A binder for this site on the anti-sigma factor antagonist from Lachnospiraceae faced a mixed chemical problem. The site's strands and loops place hydrophobic side chains among acidic and basic ones, so covering the former risks burying a charge without a partner. The binder was a nanobody, numbered here sequentially along its chain, as is the target. Every structure and binding outcome described here was computed, and none was measured.

Target sequence: MKHAIYEVVDDRLVVHLPGEVDDHSSGRIQEETEKYLQGGGIRYMIFDFTNTSFMDSSGIGVLLGRYKRMKQLGGNVAVFGEDNRIKRILNISGIYQIMESLTK

Starting nanobody: QVQLVESGGALVQPGGSLRLSCAASGFSVRNSLPRWYRQAPGKEREWVAGMFLDPSRKSYEDSVKGRFTISRDDARNTVYLQMNSLKPEDTAVYYCNVFRRDFYWGQGTQVTVSS

The predicted pose of the binder on its target:
């Protein structure tokens, strides 16, 4: 999966992340998610890592930027679908301090 | 009350087929993201298959591509996993999982592939 896929489930924007979340994909993710937020009615942004095998500092940056944007709107962010490698990256980077994991 | 109930797990021979069912109650599967996970003994639970809101759009873990098919029947409010060309490494407890506003999990159904 080369590109993110965006779906709205009720008041939740689900972002199905690409295989690599890096400097090549992060700008588009920021731009596309912003369009959905400007349309109104979104209270949660949910990042789906199911098909993601790689993420670098640019990817972490877009996650943090989207978190700050959602907090400005009074909303929340969560993640799901991460494997052990991605879990480690999210833990080390501090993402789990600000985003709930829905994966059990 | 939201409930997911899996069924269809069985003992089958290698090369055999099974169809797992996940009956949902308390919500509609129509506007949801149904998924299947599995957990082999001593291993972590792993994702197997998922549907998007666009029902023509499905994704699969690499080892099951071409062998497994996820689907749903909105009229019966049920999610399916058709499993073909089964291998011993497919032996696991299979879990139905549905995301709509929250995650909902079933209790699992055992699939055993053994001669």
């Amino acid at each position: 999966m080369k590109h993110a896929i965006y779906e709205v489930v009720d008041d939740r924007l689900v972002v199905h992340l690409p295989g690599e979340v890096d400097d090549h994909s992060s700008g588009r993710i920021q731009e596309e998610t912003e369009k959905y937020l400007q349309g109104g009615g979104i209270r949660y942004m949910i990042f789906d890592f199911t098909n993601t095998s790689f993420m670098d500092s640019s990817g972490i940056g877009v996650l943090l930027g989207r978190y700050k944007r959602m907090k400005q709107l009074g909303g929340n962010v969560a993640v799901f679908g991460e494997d052990n490698r991605i879990k480690r990256i999210l833990n080390i980077s501090g993402i789990y301090q600000i985003m709930e994991s829905l994966t059990k | 009350q939201v409930q997911l109930v899996e069924s269809g797990g069985a003992l089958v021979q290698p090369g055999g087929s099974l169809r797992l069912s996940c009956a949902a109650s308390g919500f509609s599967v129509r506007n949801s993201l149904p998924r299947w996970y599995r957990q082999a003994p001593g291993k972590e639970r792993e994702w197997v298959a998922g549907m998007f809101l666009d029902p023509s759009r499905k994704s699969y873990e690499d080892s099951v591509k071409g062998r497994f098919t996820i689907s749903r029947d909105d009229a019966r409010n049920t999610v399916y996993l058709q499993m073909n060309s089964l291998k011993p490494e497919d032996t696991a407890v299979y879990y139905c999982n549905v995301f709509r506003r929250d995650f909902y999990w079933g209790q699992g159904t055992q699939v055993t592939v053994s001669s």

In the starting model, the nanobody's CDR1 touched target V14, T50 and F80, its CDR2 lay against I5, E7, V9 and H16, and its CDR3 reached D10, R12, F80 and L102. Each variant was built from and compared with the working design, the best one so far. All mutations refer to the nanobody.

The first variant, R35H with S59D and R100N, was predicted to lower affinity. R35 in CDR1 had hydrogen-bonded to target T50 and packed against T50 and F80, S59 in CDR2 had grazed N51, and R100 in CDR3 had formed a salt bridge with D10. Losing both arginines may have mattered, but the model could not place this variant reliably, so its new contacts were unknown. The starting design stayed.

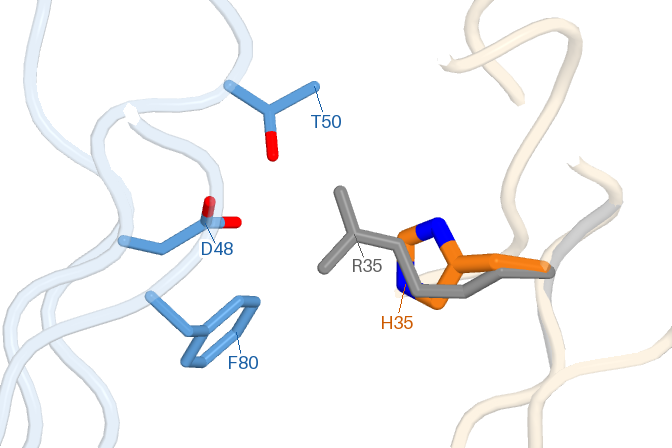
R35H laid onto the earlier design's pose near target D48, T50 and F80, with the old side chain gray, the new one orange and target residues blue. Throughout, dashed lines are the polar contacts of just the one model drawn; some don't hold up in repeat predictions, and the text doesn't count them.

Against the working design, L53H in CDR2 was expected to bind more weakly. Leucine had packed against target E7 and V9 while making a backbone hydrogen bond to E7. Histidine gave no dependable pose, perhaps because a polar ring substitutes poorly for an aliphatic chain beside valine.

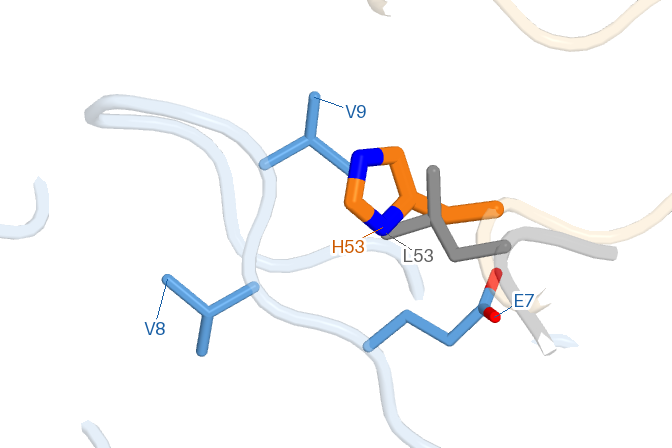
L53H with target E7, V8 and V9.

Combining R35H, L53F and D54N gave a probable loss of affinity in the calculation. These mutations replaced the arginine at target T50 and both CDR2 residues that made backbone hydrogen bonds to E7. The resulting pose was uncertain, and no single mutation could be blamed.

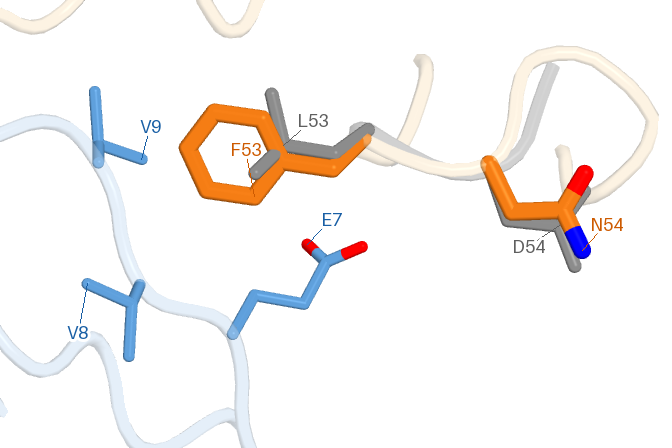
L53F and D54N laid onto the earlier design's pose beside target E7, V8 and V9.

R101E in CDR3 made the binder less sticky by prediction. Arginine had packed against target D10 and made a backbone hydrogen bond to R12, despite sharing R12's positive charge. Glutamate left the binding geometry unresolved. It may have traded repulsion from R12 for repulsion from the acidic D10 and D11.

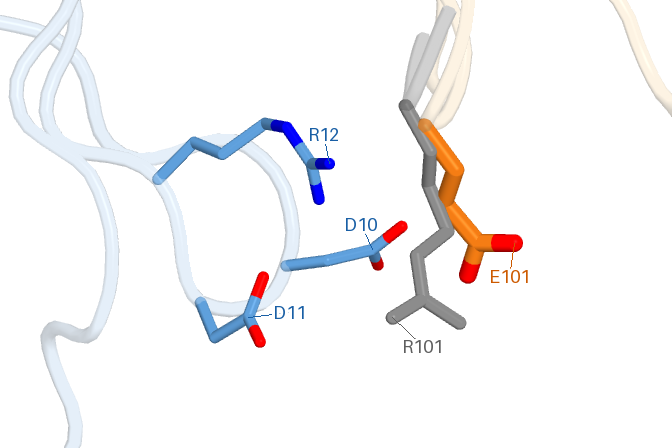
R101E laid onto the earlier design's pose near target D10, D11 and R12.

The variant carrying L53I, S59T and F103N was computed to enhance affinity. I53 kept leucine's contacts with target E7 and V9, and T59 still only brushed N51. In CDR3, F103 had rested on target F80 and L102, whereas N103 hydrogen-bonded to the backbone of L102 and T103.

The neighbors shifted too: binder L33 left target V14 for F80, F99 left R12 and gained F80 and L102, and F52 lost its packing on E7. Removing one aromatic ring may have let other side chains cover F80, though the credit could not be divided. All three mutations entered the working design.

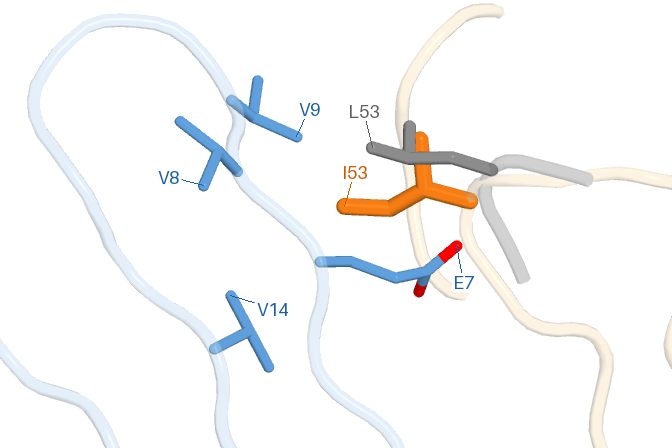
L53I with target E7, V8, V9 and V14.

With L33H in CDR1, modelled binding was weaker than that of the new working design. Leucine had been lying against target H16 and F80, and histidine produced no trustworthy complex. Its polar nitrogens plausibly suited this largely hydrophobic spot poorly.

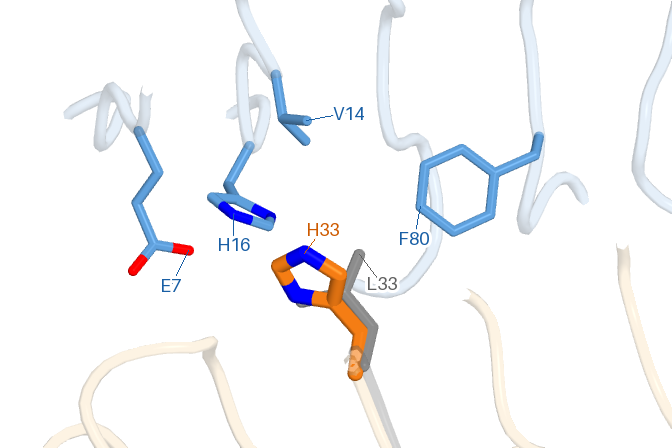
L33H laid onto the earlier design's pose among target E7, V14, H16 and F80.

N103Q probably cost affinity, according to the prediction. Asparagine had hydrogen-bonded to the backbone of target L102 and T103, while the glutamine variant could not be positioned with confidence. Both carry an amide, so the extra methylene may have made the side chain too long for this spot.

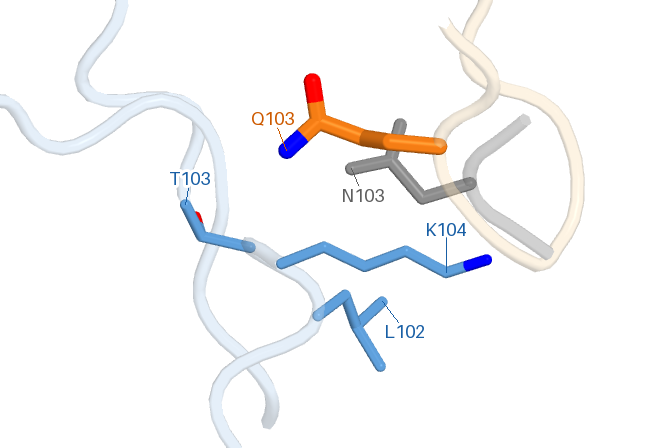
N103Q with target L102, T103 and K104.

F52Y in CDR2 left the modelled binder about as sticky as before. Both rings packed against target I5 and H16, and the added hydroxyl gained no evident partner. The working design kept phenylalanine.

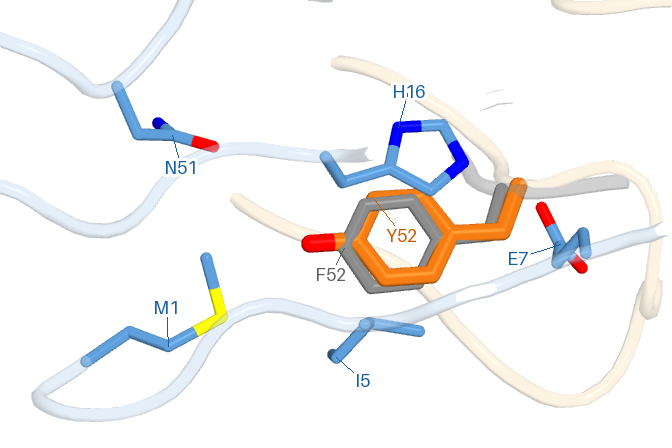
F52Y with target I5, E7, H16 and N51.

D54Y was predicted to lower affinity sharply. Aspartate's contribution had been a backbone hydrogen bond to target E7, and tyrosine yielded no reliable pose. A backbone contact does not by itself explain such sensitivity to the side chain, although aspartate often helps shape turns and may have done so in CDR2.

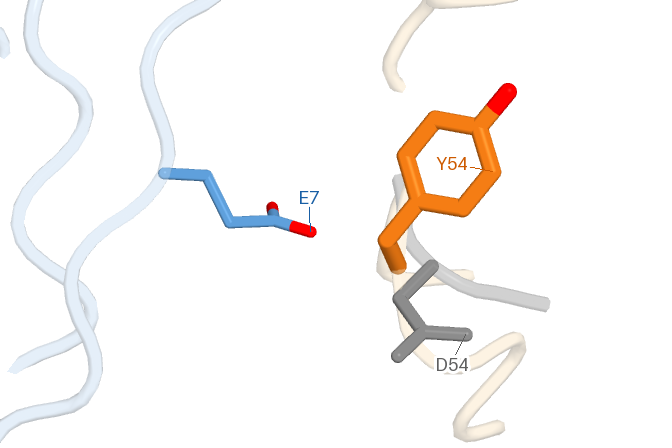
D54Y beside target E7.

Compared with the working design, L33M was expected to bind less tightly. Methionine kept leucine's contact with target F80 but touched V14 in place of H16. That exchange did not clearly explain the loss. Leucine's branched, less flexible chain may simply have fitted better.

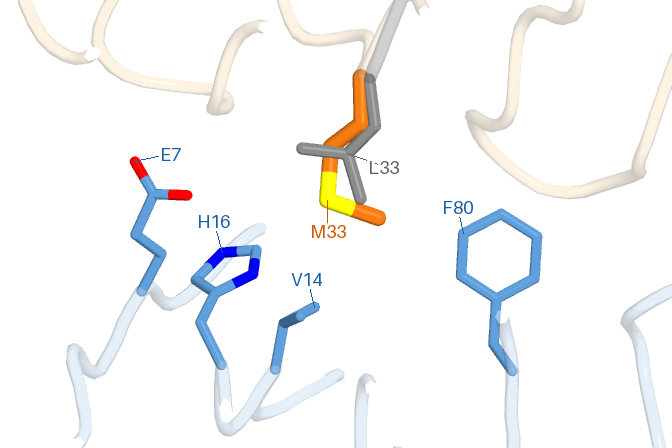
L33M with target E7, V14, H16 and F80.

For D54T, the calculation pointed to a large loss of affinity. Without a credible pose, the fate of the backbone bond to target E7 was unknown. Threonine is much smaller than tyrosine, so bulk alone seemed an unlikely cause of both losses, and a structural role for aspartate remained plausible.

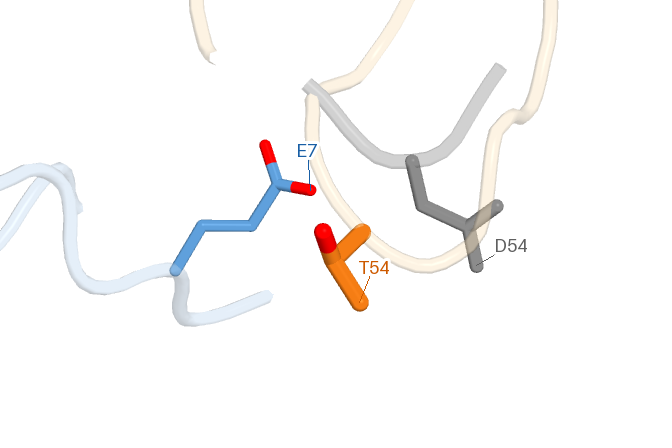
D54T beside target E7.

N103S made the binder stickier in the prediction. Serine gave up asparagine's hydrogen bonds to the target backbone and only skimmed L102, T103 and K104, so the contacts did not account for the gain. Together with the glutamine result, it suggested that compactness mattered more here than an amide. N103S was carried forward.

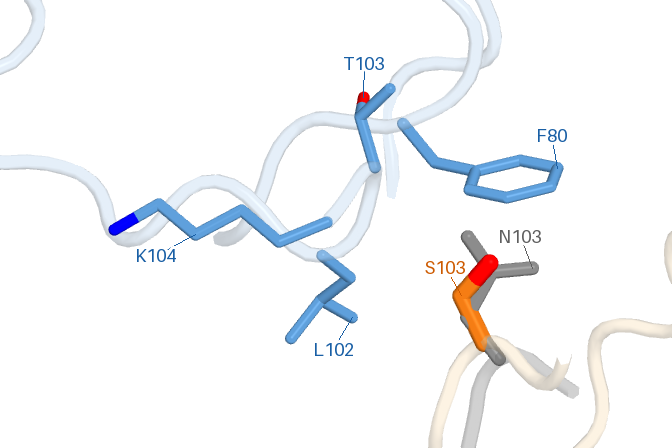
N103S with target F80, L102, T103 and K104.

F99V in CDR3 was computed to enhance affinity greatly. Phenylalanine had spanned target I46, F80 and L102, whereas valine touched only F80. Elsewhere, binder N31 gained a backbone hydrogen bond to target R12, L33 moved from H16 to V14, and F52 regained E7. The large ring may have been keeping the other loops from settling against the target. F99V joined the working design.

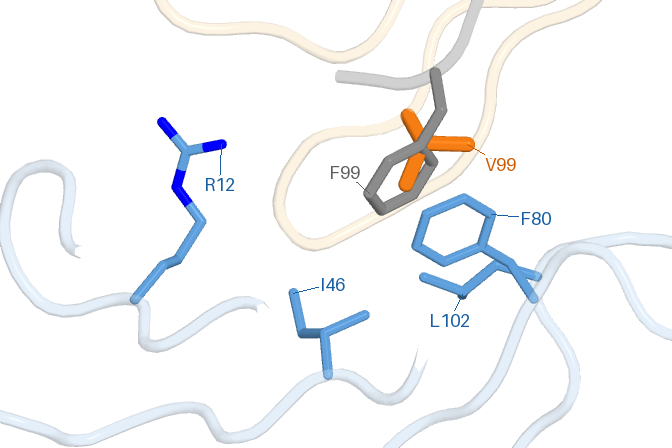
F99V with target R12, I46, F80 and L102.

Relative to that design, N31G with L33A and T59V was predicted to bind far more weakly. N31 in CDR1 had packed on target V9 and made the backbone bond to R12, L33 had covered V14 and F80, and T59 had lightly touched T50 and N51. No convincing pose emerged. Trimming the CDR1 side chains probably removed useful packing, but the mutations were not separated.

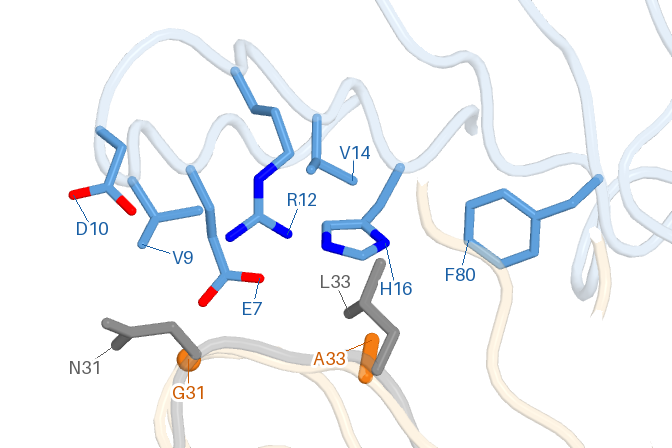
L33A and N31G laid onto the earlier design's pose near target V9, R12, V14 and F80.

R35Y, R57I and R100Q together amounted to a large predicted drop in affinity. Y35 still packed on target F80 but hydrogen-bonded to D48 instead of T50. In CDR2, R57 had leaned on target I5, while I57 found no lasting contact. R100 had by now been sitting near the like-charged target R12, and Q100 only grazed R12, I46 and L102. Binder L33 also picked up target H16. Any relief of repulsion was apparently outweighed, perhaps because removing three arginines weakened attraction to an acid-rich surface.

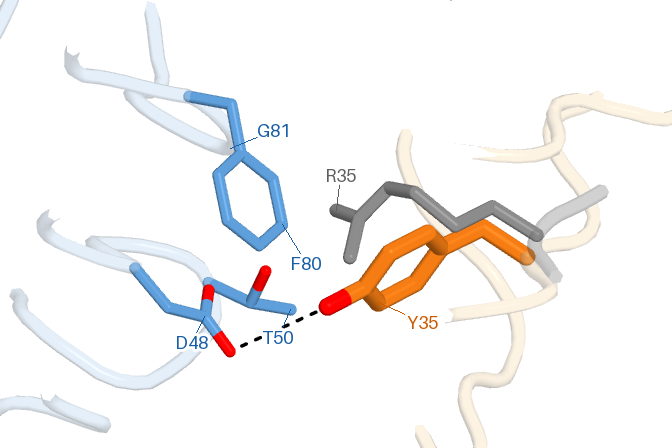
R35Y with target D48, T50, F80 and G81.

R35H with I53N and T59L left the binder less sticky in the model. H35 packed on target T50 and F80 but lacked arginine's hydrogen bond to T50. N53 kept the backbone bond to E7 and the contact with V9 but no longer packed on E7, and L59 merely brushed N51. Binder L33 gained target H16, and framework W105 gained T103. The losses at positions 35 and 53 were plausible causes, though neither was isolated.

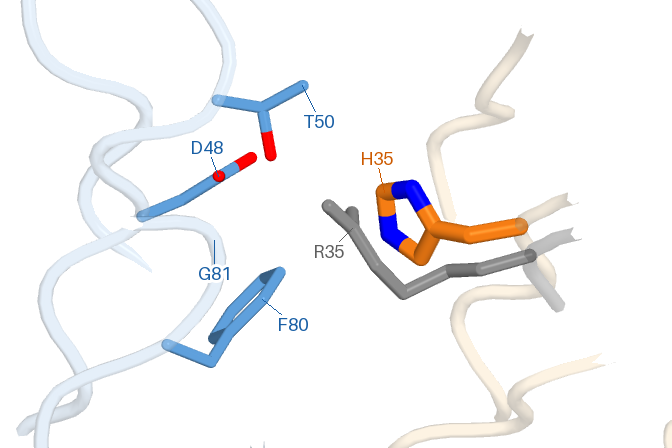
R35H with target D48, T50, F80 and G81.

The best design overall therefore carried L53I, S59T, F99V and N103S, the last in place of the original F103. It had a confidently modelled interface and was predicted to bind far better than the starting nanobody.

Final nanobody: QVQLVESGGALVQPGGSLRLSCAASGFSVRNSLPRWYRQAPGKEREWVAGMFIDPSRKTYEDSVKGRFTISRDDARNTVYLQMNSLKPEDTAVYYCNVVRRDSYWGQGTQVTVSS

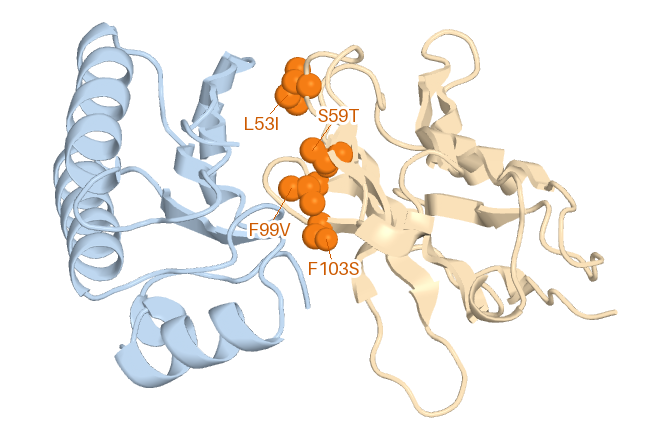
The final complex, with the target pale blue, the binder pale orange and side chains that differ from the start as orange spheres.

The predictions favored a binder that covered target F80 with well-fitting side chains: valine at 99, leucine at 33, which also reached V14, and arginine at 35, which also hydrogen-bonded to T50. In CDR3 they preferred valine to phenylalanine at 99 and a small polar serine at 103, which in the final model hydrogen-bonded to the backbone of target L102. Arginine suited position 101, ending in a salt bridge with target D11.

Along the target's I5 to V9 stretch, the models favored an aliphatic residue at 53 and aspartate at 54, both making backbone bonds to E7, and accepted either phenylalanine or tyrosine at 52. Binder N31 against target V9 and R12, R57 against I5, and framework E44 and W47 against N84 and T50 rounded out the interface, though none was tested alone. The predictions argued against histidine at 33 or 53, methionine at 33, glutamine at 103, an acid at 101 and replacing D54. Every variant that replaced R35 also fared worse, although always alongside other mutations.